Editing a nanobody against the UPF0235 protein DRQ25_13985

The starting design is a nanobody of 117 residues, modelled against one face of the bacterial UPF0235 protein DRQ25_13985. No experiments lie behind what follows: the structures and the effects on binding are all computed predictions.

Target sequence: MRGENGILHLRIKVIPRAGITEVRGRMADNTVKIALNAPPSDGKANAELIKFLAGEFATRSSSVSILSGNSSRKKLIAIASYSKIPGWFREQVP

Starting nanobody: QVQLQESGGGLVQPGGSLRLSCAASGSISRINERGWYRQAPGKQREPVAISFSDGGTAYAEPVKGRFTISRDNAQNKVYLQMNSLKPEDTAVYYCWLLPFGRRASSWGQGTQVTVSS

Modelled complex:
Amino acid sequence: MRGENGILHLRIKVIPRAGITEVRGRMADNTVKIALNAPPSDGKANAELIKFLAGEFATRSSSVSILSGNSSRKKLIAIASYSKIPGWFREQVP
Amino acid sequence: QVQLQESGGGLVQPGGSLRLSCAASGSISRINERGWYRQAPGKQREPVAISFSDGGTAYAEPVKGRFTISRDNAQNKVYLQMNSLKPEDTAVYYCWLLPFGRRASSWGQGTQVTVSS
Repeated sequence: MRGENGILHLRIKVIPRAGITEVRGRMADNTVKIALNAPPSDGKANAELIKFLAGEFATRSSSVSILSGNSSRKKLIAIASYSKIPGWFREQVP
Repeated sequence: QVQLQESGGGLVQPGGSLRLSCAASGSISRINERGWYRQAPGKQREPVAISFSDGGTAYAEPVKGRFTISRDNAQNKVYLQMNSLKPEDTAVYYCWLLPFGRRASSWGQGTQVTVSS
């Protein structure tokens, strides 16, 4: 391989207190909406978000980082060491 | 092949500013993400600022409000304006590019930024 495995960056908006954790589409600015089955407290919602993304990208929870917005519904995420790219991620191709 | 070359690093006092520049050459896809990462001694390389292909930008929490990423697509350059520098910003700064649909990123060689009294 010519370089290192890529690191994916994701802009998201969380919707807490949902009945199920799932992706709910994209906003006009390409921010991905994610419903979380967790209360809105940053610790619990953030933990559920990390667990969900780690599963979706087939990586460890330690390889999913919240770079910005720990106490905000809008967050910047980095995802490393992934072995899968979920279909909802690639829908942003023009 | 994409080649990335950083410039603009140096030694600066706390509270000072630096502007990093990154030139890209070679076969560069029109749709790509650009950004800056940094690596302090003994630490993992961490993201600093991202310029998304749609024109949006995003920043890691420690640099929010102090750093500004911008790009010039015509010249294939990306910039990092670093203001209000702190000793904890001391690191090697790497320019980064991810072409759309690729798993592998391209990295520059890095430029040292040292913030010290």

Residues are numbered sequentially along each chain, not by an antibody scheme. The nanobody gathers around H9, on a strand of the target. Its framework residue Y37 hydrogen-bonds to that histidine and packs against both it and target I7, while I50 and F52 of CDR2 and W96 of CDR3 also press on H9. F52 reaches target R11 too, and nearby the binder's D54 forms a salt bridge with R11 and a hydrogen bond to target N30.

On one flank, binder P47 rests on target L67 and A58 on target L76. Binder E61 pairs backbone to backbone with L67, packs on target S68 and hydrogen-bonds to the backbone of target G69. In CDR3, R103 makes a backbone hydrogen bond with target G6, and F100 lies against target V93.

Each round is compared with the parent, the best design so far. Edited positions always belong to the binder.

Round 1. Do E33→A and S105→Q together help or harm binding? They are predicted to harm it badly. In the parent, E33 of CDR1 only grazes target H9, and S105 of CDR3 only grazes target G6 and I7. With the acid cut back and the serine lengthened, the model finds no dependable pose. Such light contacts do not explain the loss, and neither edit can be singled out.

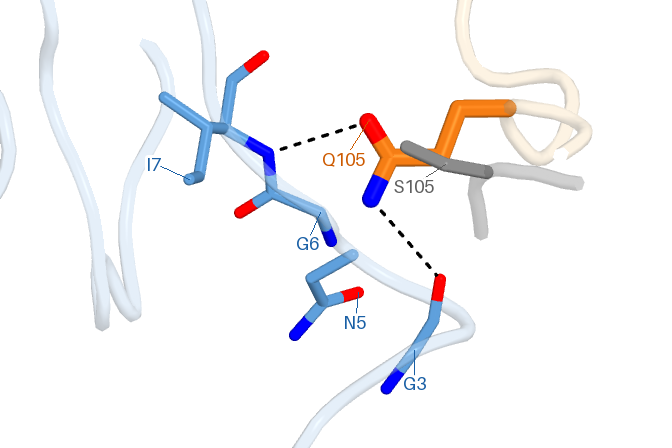
S105→Q is shown beside target G3, N5, G6 and I7, with the old side chain gray, the new one orange and target residues blue. Here and below, any dashes link polar atoms that lie close in one sampled model; only those that persist from model to model count as bonds in the text.

Round 2. How does D54→Q affect the bound state? It is predicted to be greatly destabilised. D54 pairs its negative charge with target R11 and hydrogen-bonds to target N30, whereas the Q54 variant has no reliable placement. Glutamine can still form hydrogen bonds but is longer and neutral, which suggests that this spot depends on aspartate's charge, its short reach, or both.

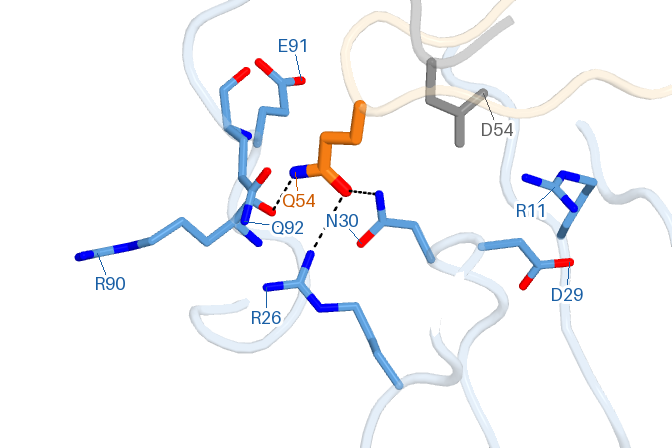
D54→Q is shown with target R11, R26, D29, N30, R90, E91 and Q92.

Round 3. Are D54→T and F100→I likely to be harmful? Yes, the prediction is far worse. Threonine is short but cannot form a salt bridge with target R11, and isoleucine replaces the flat ring that lay on target V93. The binding arrangement becomes uncertain. Losing the acid would fit round 2, though the CDR3 edit may contribute.

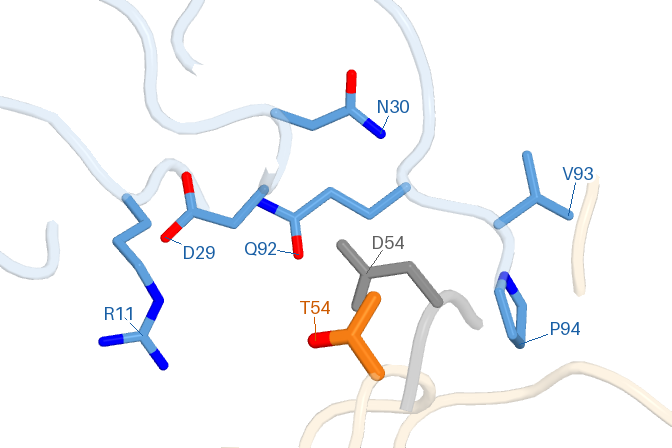
D54→T is shown with target R11, D29, N30, Q92, V93 and P94.

Round 4. If we introduce S105→L, does binding go down? Yes, predicted binding drops steeply. Serine barely reaches target G6 and I7, yet leucine alone is enough to leave the complex without a trustworthy pose. One inference is that a branched, nonpolar side chain is a poor neighbour for the polar backbone of this target loop.

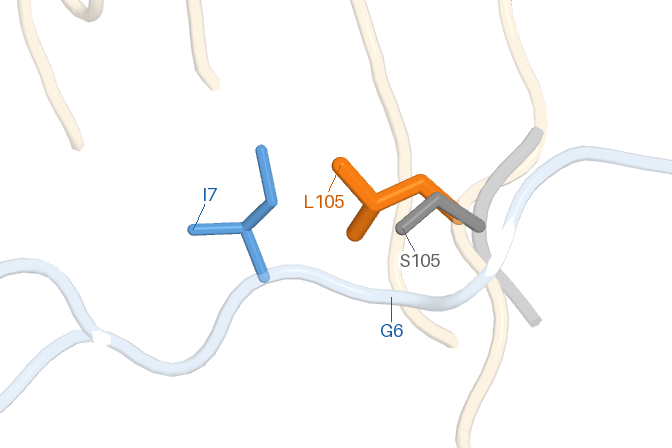
S105→L is shown beside target G6 and I7, with the variant laid onto the parent's pose.

Round 5. Is the A104→N variant better, worse or a tie? It is a predicted tie, so the parent stays. A104 of CDR3 brushes target E4 and G6, and asparagine brushes those and N5 without gaining a firm hold. The position seems to lie at the rim of the interface, where there is room for a larger polar group.

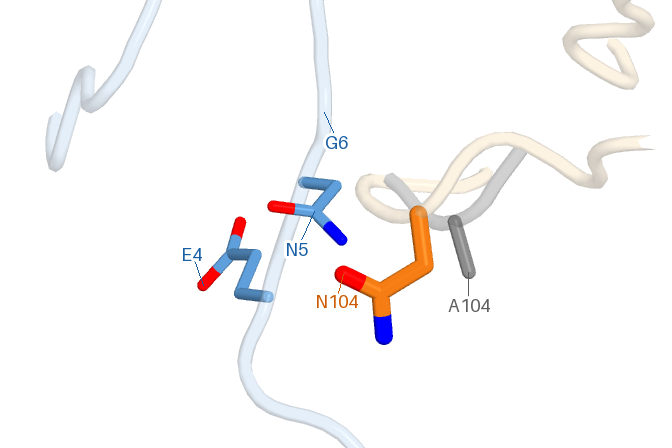
A104→N is shown with target E4, N5 and G6.

Round 6. Does W96→Y make a stronger or weaker binder? Neither: predicted binding is comparable, and the edit is not kept. Tyrosine packs on target H9 as tryptophan does, but the pose shifts. Binder E33 gains hydrogen bonds to the side chain and backbone of H9, and binder N32 packs on target E91. Meanwhile binder E61 loses its hydrogen bonds to the backbone of target L67 and G69. The gains and losses may roughly cancel.

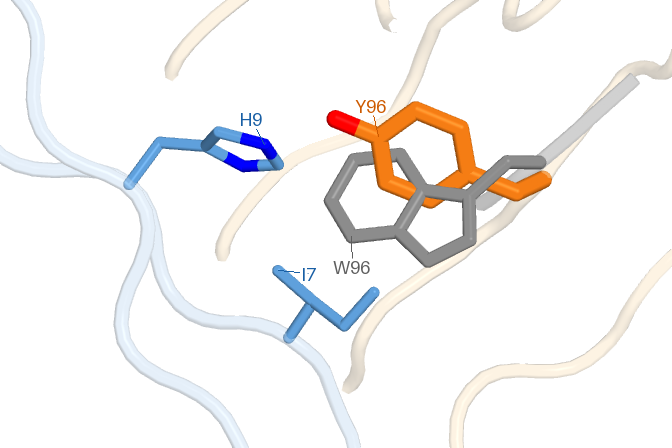
W96→Y is shown with target I7 and H9.

Round 7. Do D54→Y and L98→F help or harm? They do serious harm, the model predicts. A bulky neutral ring replaces the acid paired with target R11, and another replaces a CDR3 leucine that lightly touches target I7 and L8. No convincing complex emerges. Removing D54 is costly even alone, so this says little about F98.

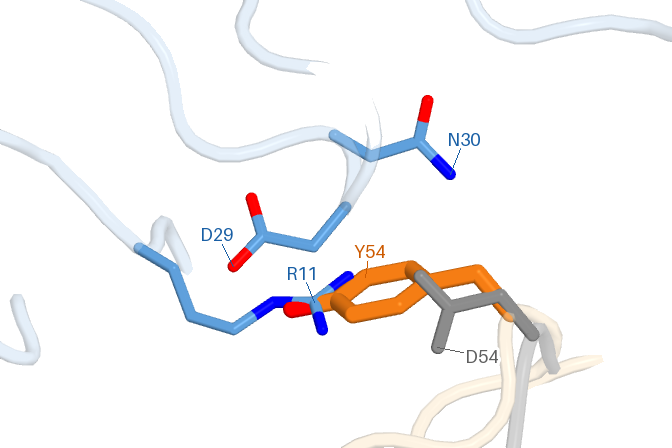
D54→Y is shown with target R11, D29 and N30, with the variant laid onto the parent's pose.

Round 8. What do E33→G and L98→F do to the bound state? They strongly destabilise the modelled complex. The parent's contacts here are faint, E33 with target H9 and L98 with target I7 and L8, but the variant has no settled position. Glycine might loosen CDR1, or phenylalanine might crowd the target's backbone; the pair cannot tell us which.

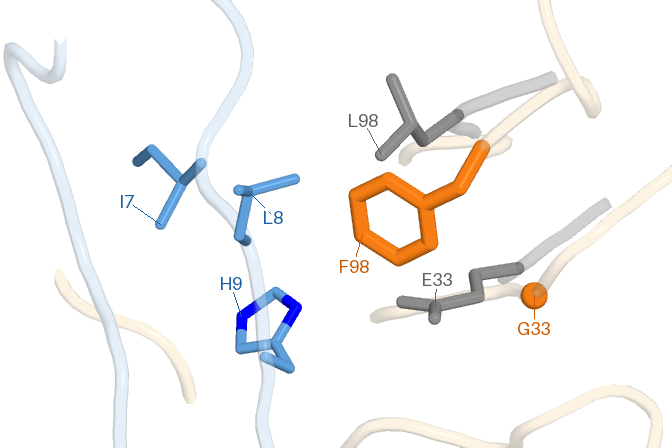
L98→F and E33→G are shown near target I7, L8 and H9, with the variant laid onto the parent's pose.

Round 9. Is I31→F likely to be harmful? No, it is predicted to be neutral, and the parent stands. I31 of CDR1 has no lasting contact with the target. Phenylalanine reaches target V93, and binder E33 picks up a hydrogen bond to target H9. These additions bring no clear gain, so more contact need not mean a better design.

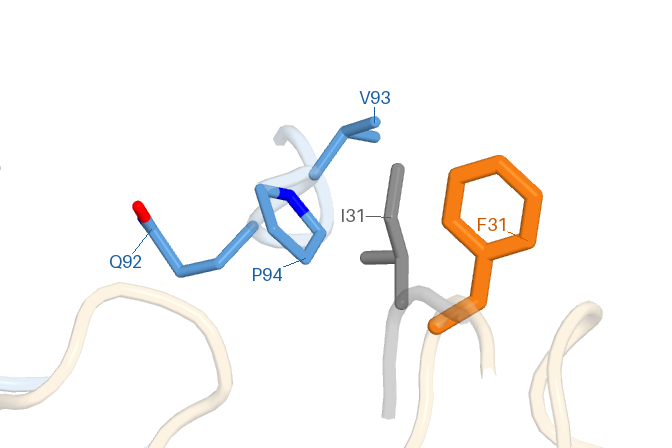
I31→F is shown with target Q92, V93 and P94.

Round 10. With S105→D, does binding go down? No, predicted binding goes up, and this variant becomes the parent. Where serine only skims the target loop, aspartate packs on G6 and hydrogen-bonds to the backbone of I7. A short carboxylate is well suited to accepting a bond from a backbone amide. That reading fits the earlier variants: leucine has no such acceptor, and glutamine, tested only in a pair, has a longer reach and no charge.

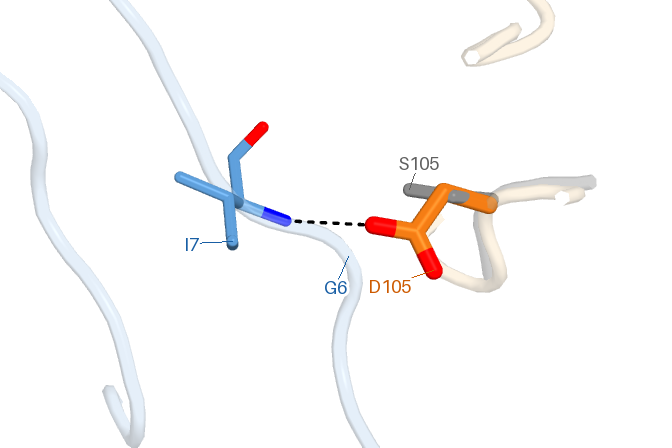
S105→D is shown with target G6 and I7.

Round 11. Is the variant with R103→L and A104→R better, worse or a tie? It is much worse in the prediction. In the current parent, R103 packs on target N5, Y82 and I85 as well as bonding to the backbone of G6. The variant binds in a different pose, with L103 on target F89, R90 and E91, and position 104 moved from the edge of E4 and G6 to a faint touch on M1 and E91. Losing the long arginine at 103 may release CDR3, although neither edit is tested alone.

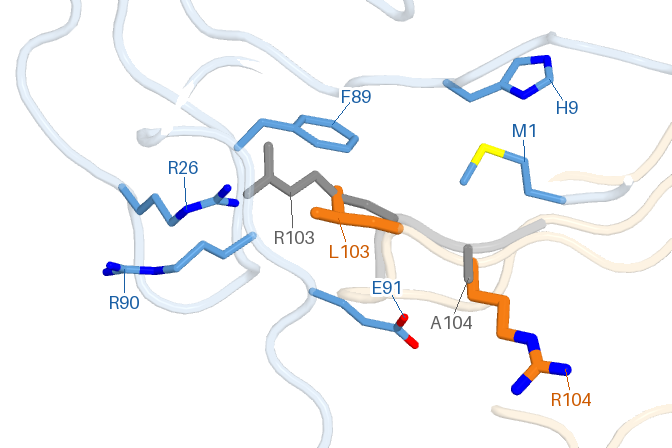
R103→L and A104→R are shown with target M1, H9, R26, F89, R90 and E91, with the old binder laid onto the new pose.

Round 12. Would L98→E and R103→T give a stronger or weaker binder? A far weaker one is expected. Glutamate puts a charge where leucine skims target G6, I7 and L8, and threonine is probably too short to reproduce arginine's packing on target N5, Y82 and I85. The model cannot place the variant with confidence, and either edit could be responsible.

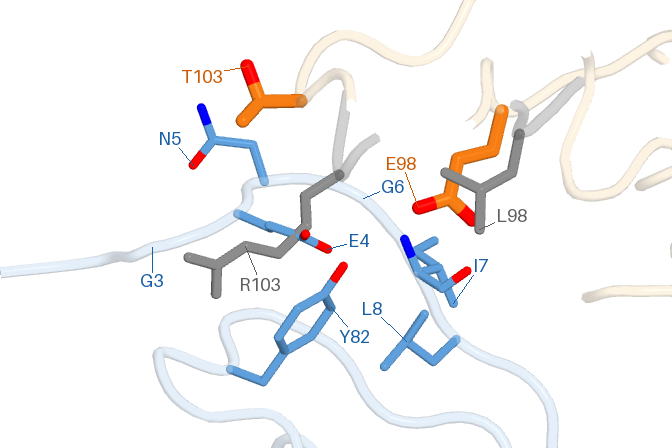
R103→T and L98→E are shown with target G3, E4, N5, G6, I7, L8 and Y82.

Round 13. Do I50→L and S53→I help or harm? The predicted harm is large. Leucine still packs on target H9, but isoleucine gives up the hydrogen bond that the parent's S53 makes to the backbone of target Q92. Binder E33 gains packing and a hydrogen bond with H9, and binder N32 meets target E91, while binder E61 loses its backbone pairing with target L67 and its packing on S68. A similar trade is neutral in round 6, so the contacts do not fully explain this drop.

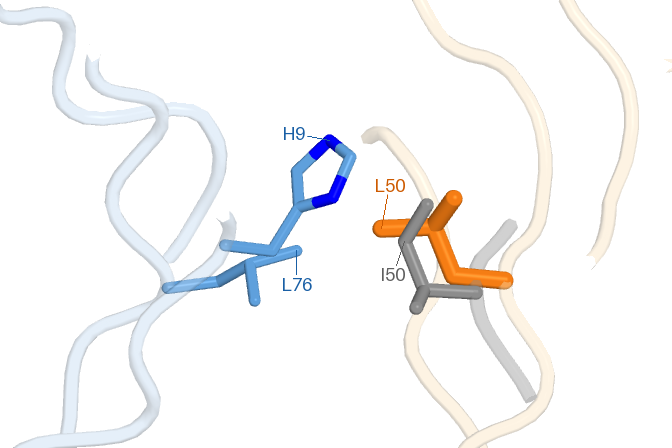
I50→L is shown with target H9 and L76.

Round 14. How does the bound state respond to A58→I and R103→N? It is sharply destabilised in the prediction, and no clear pose remains. Isoleucine adds bulk where alanine already meets target L76, and asparagine shortens the side chain lying on target N5, Y82 and I85. Every replacement of R103 has fared poorly, but always alongside another edit, so crowding at 58 is also plausible.

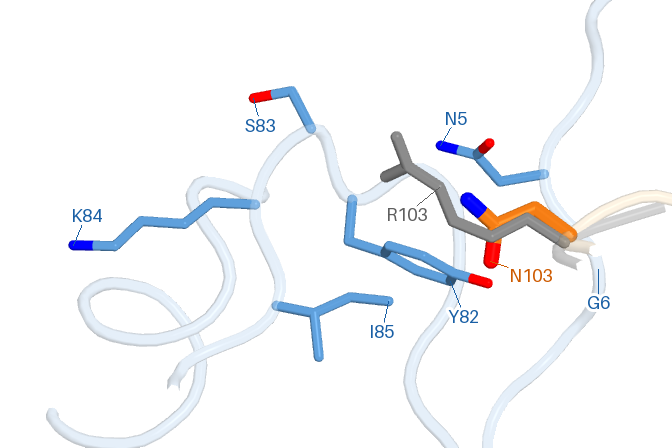
R103→N is shown with target N5, G6, Y82, S83, K84 and I85, with the variant laid onto the parent's pose.

Round 15. Are E33→T and W96→H likely to be harmful? Yes, the model expects them to be very harmful. Both positions face target H9, E33 lightly and W96 closely, and the variant's docking is unresolved. Since tyrosine is tolerated at 96, histidine may be too small or too polar a ring, though the loss of E33 could matter as much.

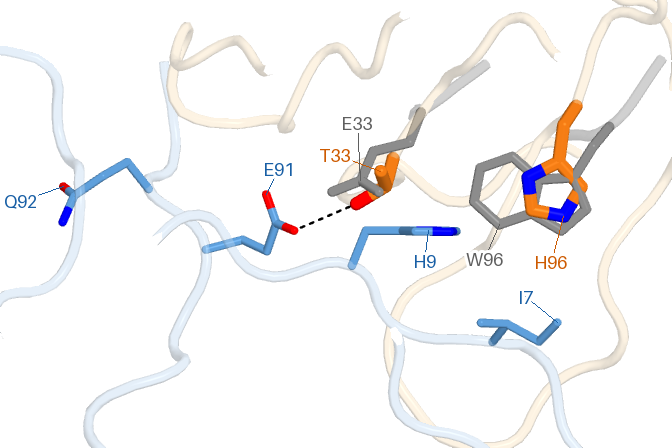
W96→H and E33→T are shown with target I7, H9, E91 and Q92.

Round 16. If we introduce F52→M and S53→V, does binding go down? Yes, computed binding falls a long way. Flexible methionine replaces the ring spanning target H9 and R11, and valine has no hydroxyl for the backbone of target Q92. No credible pose is found. The missing ring and the branched side chain at 53 are both possible causes.

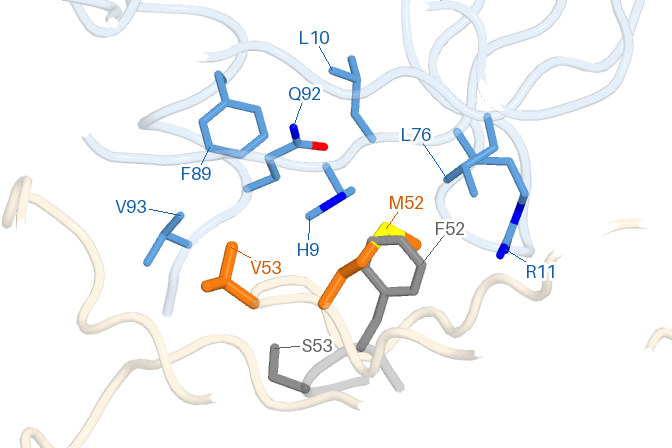
F52→M and S53→V are shown with target H9, L10, R11, L76, F89, Q92 and V93.

Round 17. Is the variant with S53→A and A104→R better, worse or a tie? It is predicted to be better, and both edits pass into the new parent. The contacts do not explain why. A53 drops the bond to target Q92, R104 keeps no steady contact where alanine brushed target E4 and G6, and binder D105 loses its bond to target I7. Still, the Q92 bond is evidently dispensable here, so rounds 13 and 16 may reflect bulk at 53 or the accompanying edits. Likewise, R104 is acceptable here, which points suspicion in round 11 toward L103.

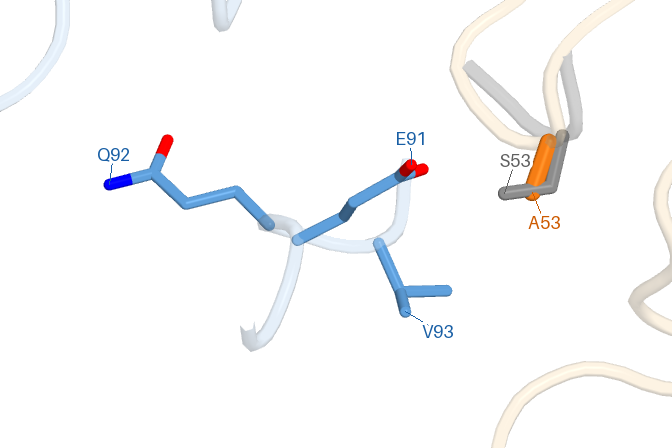
S53→A is shown with target E91, Q92 and V93.

Round 18. Do A58→G and L98→M make a stronger or weaker binder? A stronger one, by prediction, and both are kept. G58 now hardly touches target L76, while binder F52 gains packing on it. M98 packs on target G6, where leucine only grazed I7 and L8. Binder D105 recovers its bond to the I7 backbone, and framework W107 packs on I7. Less bulk at 58 and an unbranched, nonpolar chain at 98 may let the surfaces settle together, but the credit belongs to the pair.

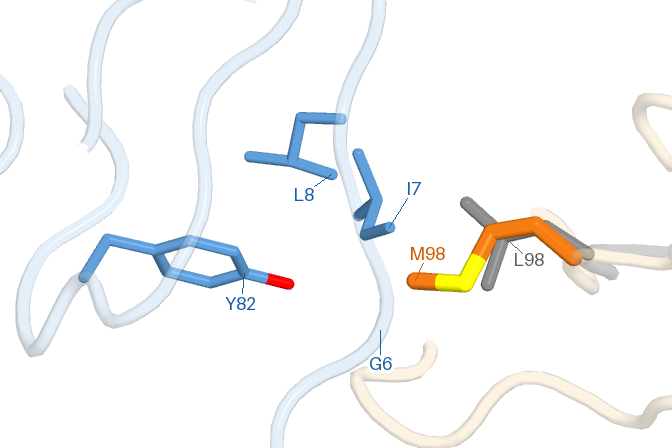
L98→M is shown with target G6, I7, L8 and Y82.

The best design overall is this last variant, carrying S53→A, A58→G, L98→M, A104→R and S105→D. It is predicted to bind far better than the start, with a confidently modelled interface that also includes a hydrogen bond from the backbone of binder Y59 to target S68.

Final nanobody: QVQLQESGGGLVQPGGSLRLSCAASGSISRINERGWYRQAPGKQREPVAISFADGGTGYAEPVKGRFTISRDNAQNKVYLQMNSLKPEDTAVYYCWLMPFGRRRDSWGQGTQVTVSS

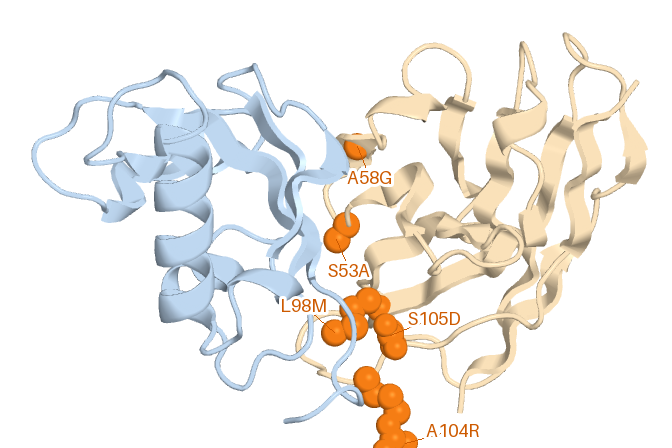
The whole final complex is shown with the target pale blue, the binder pale orange and the side chains that differ from the start as orange spheres.

What does this target want from a binder? The predictions favor aromatic and nonpolar packing around target H9, supplied by binder Y37, I50, F52 and W96, with tyrosine an acceptable substitute at 96. They favor aspartate at 54, facing target R11 and N30, and at 105, facing the backbone of the G6–I7 loop. The best model also holds that loop with R103, M98 and W107, and holds the target's L67–G69 stretch through P47, Y59 and E61. Small residues at 53 and 58 and methionine at 98 are favored, although that evidence comes from paired edits, while 31 and 104 appear tolerant.

The predictions argue most directly against losing the acid at 54 or placing leucine at 105. With less certainty, they also discourage replacing E33, F52 or R103, putting branched side chains at 53 or 58, and putting a ring or an acid at 98.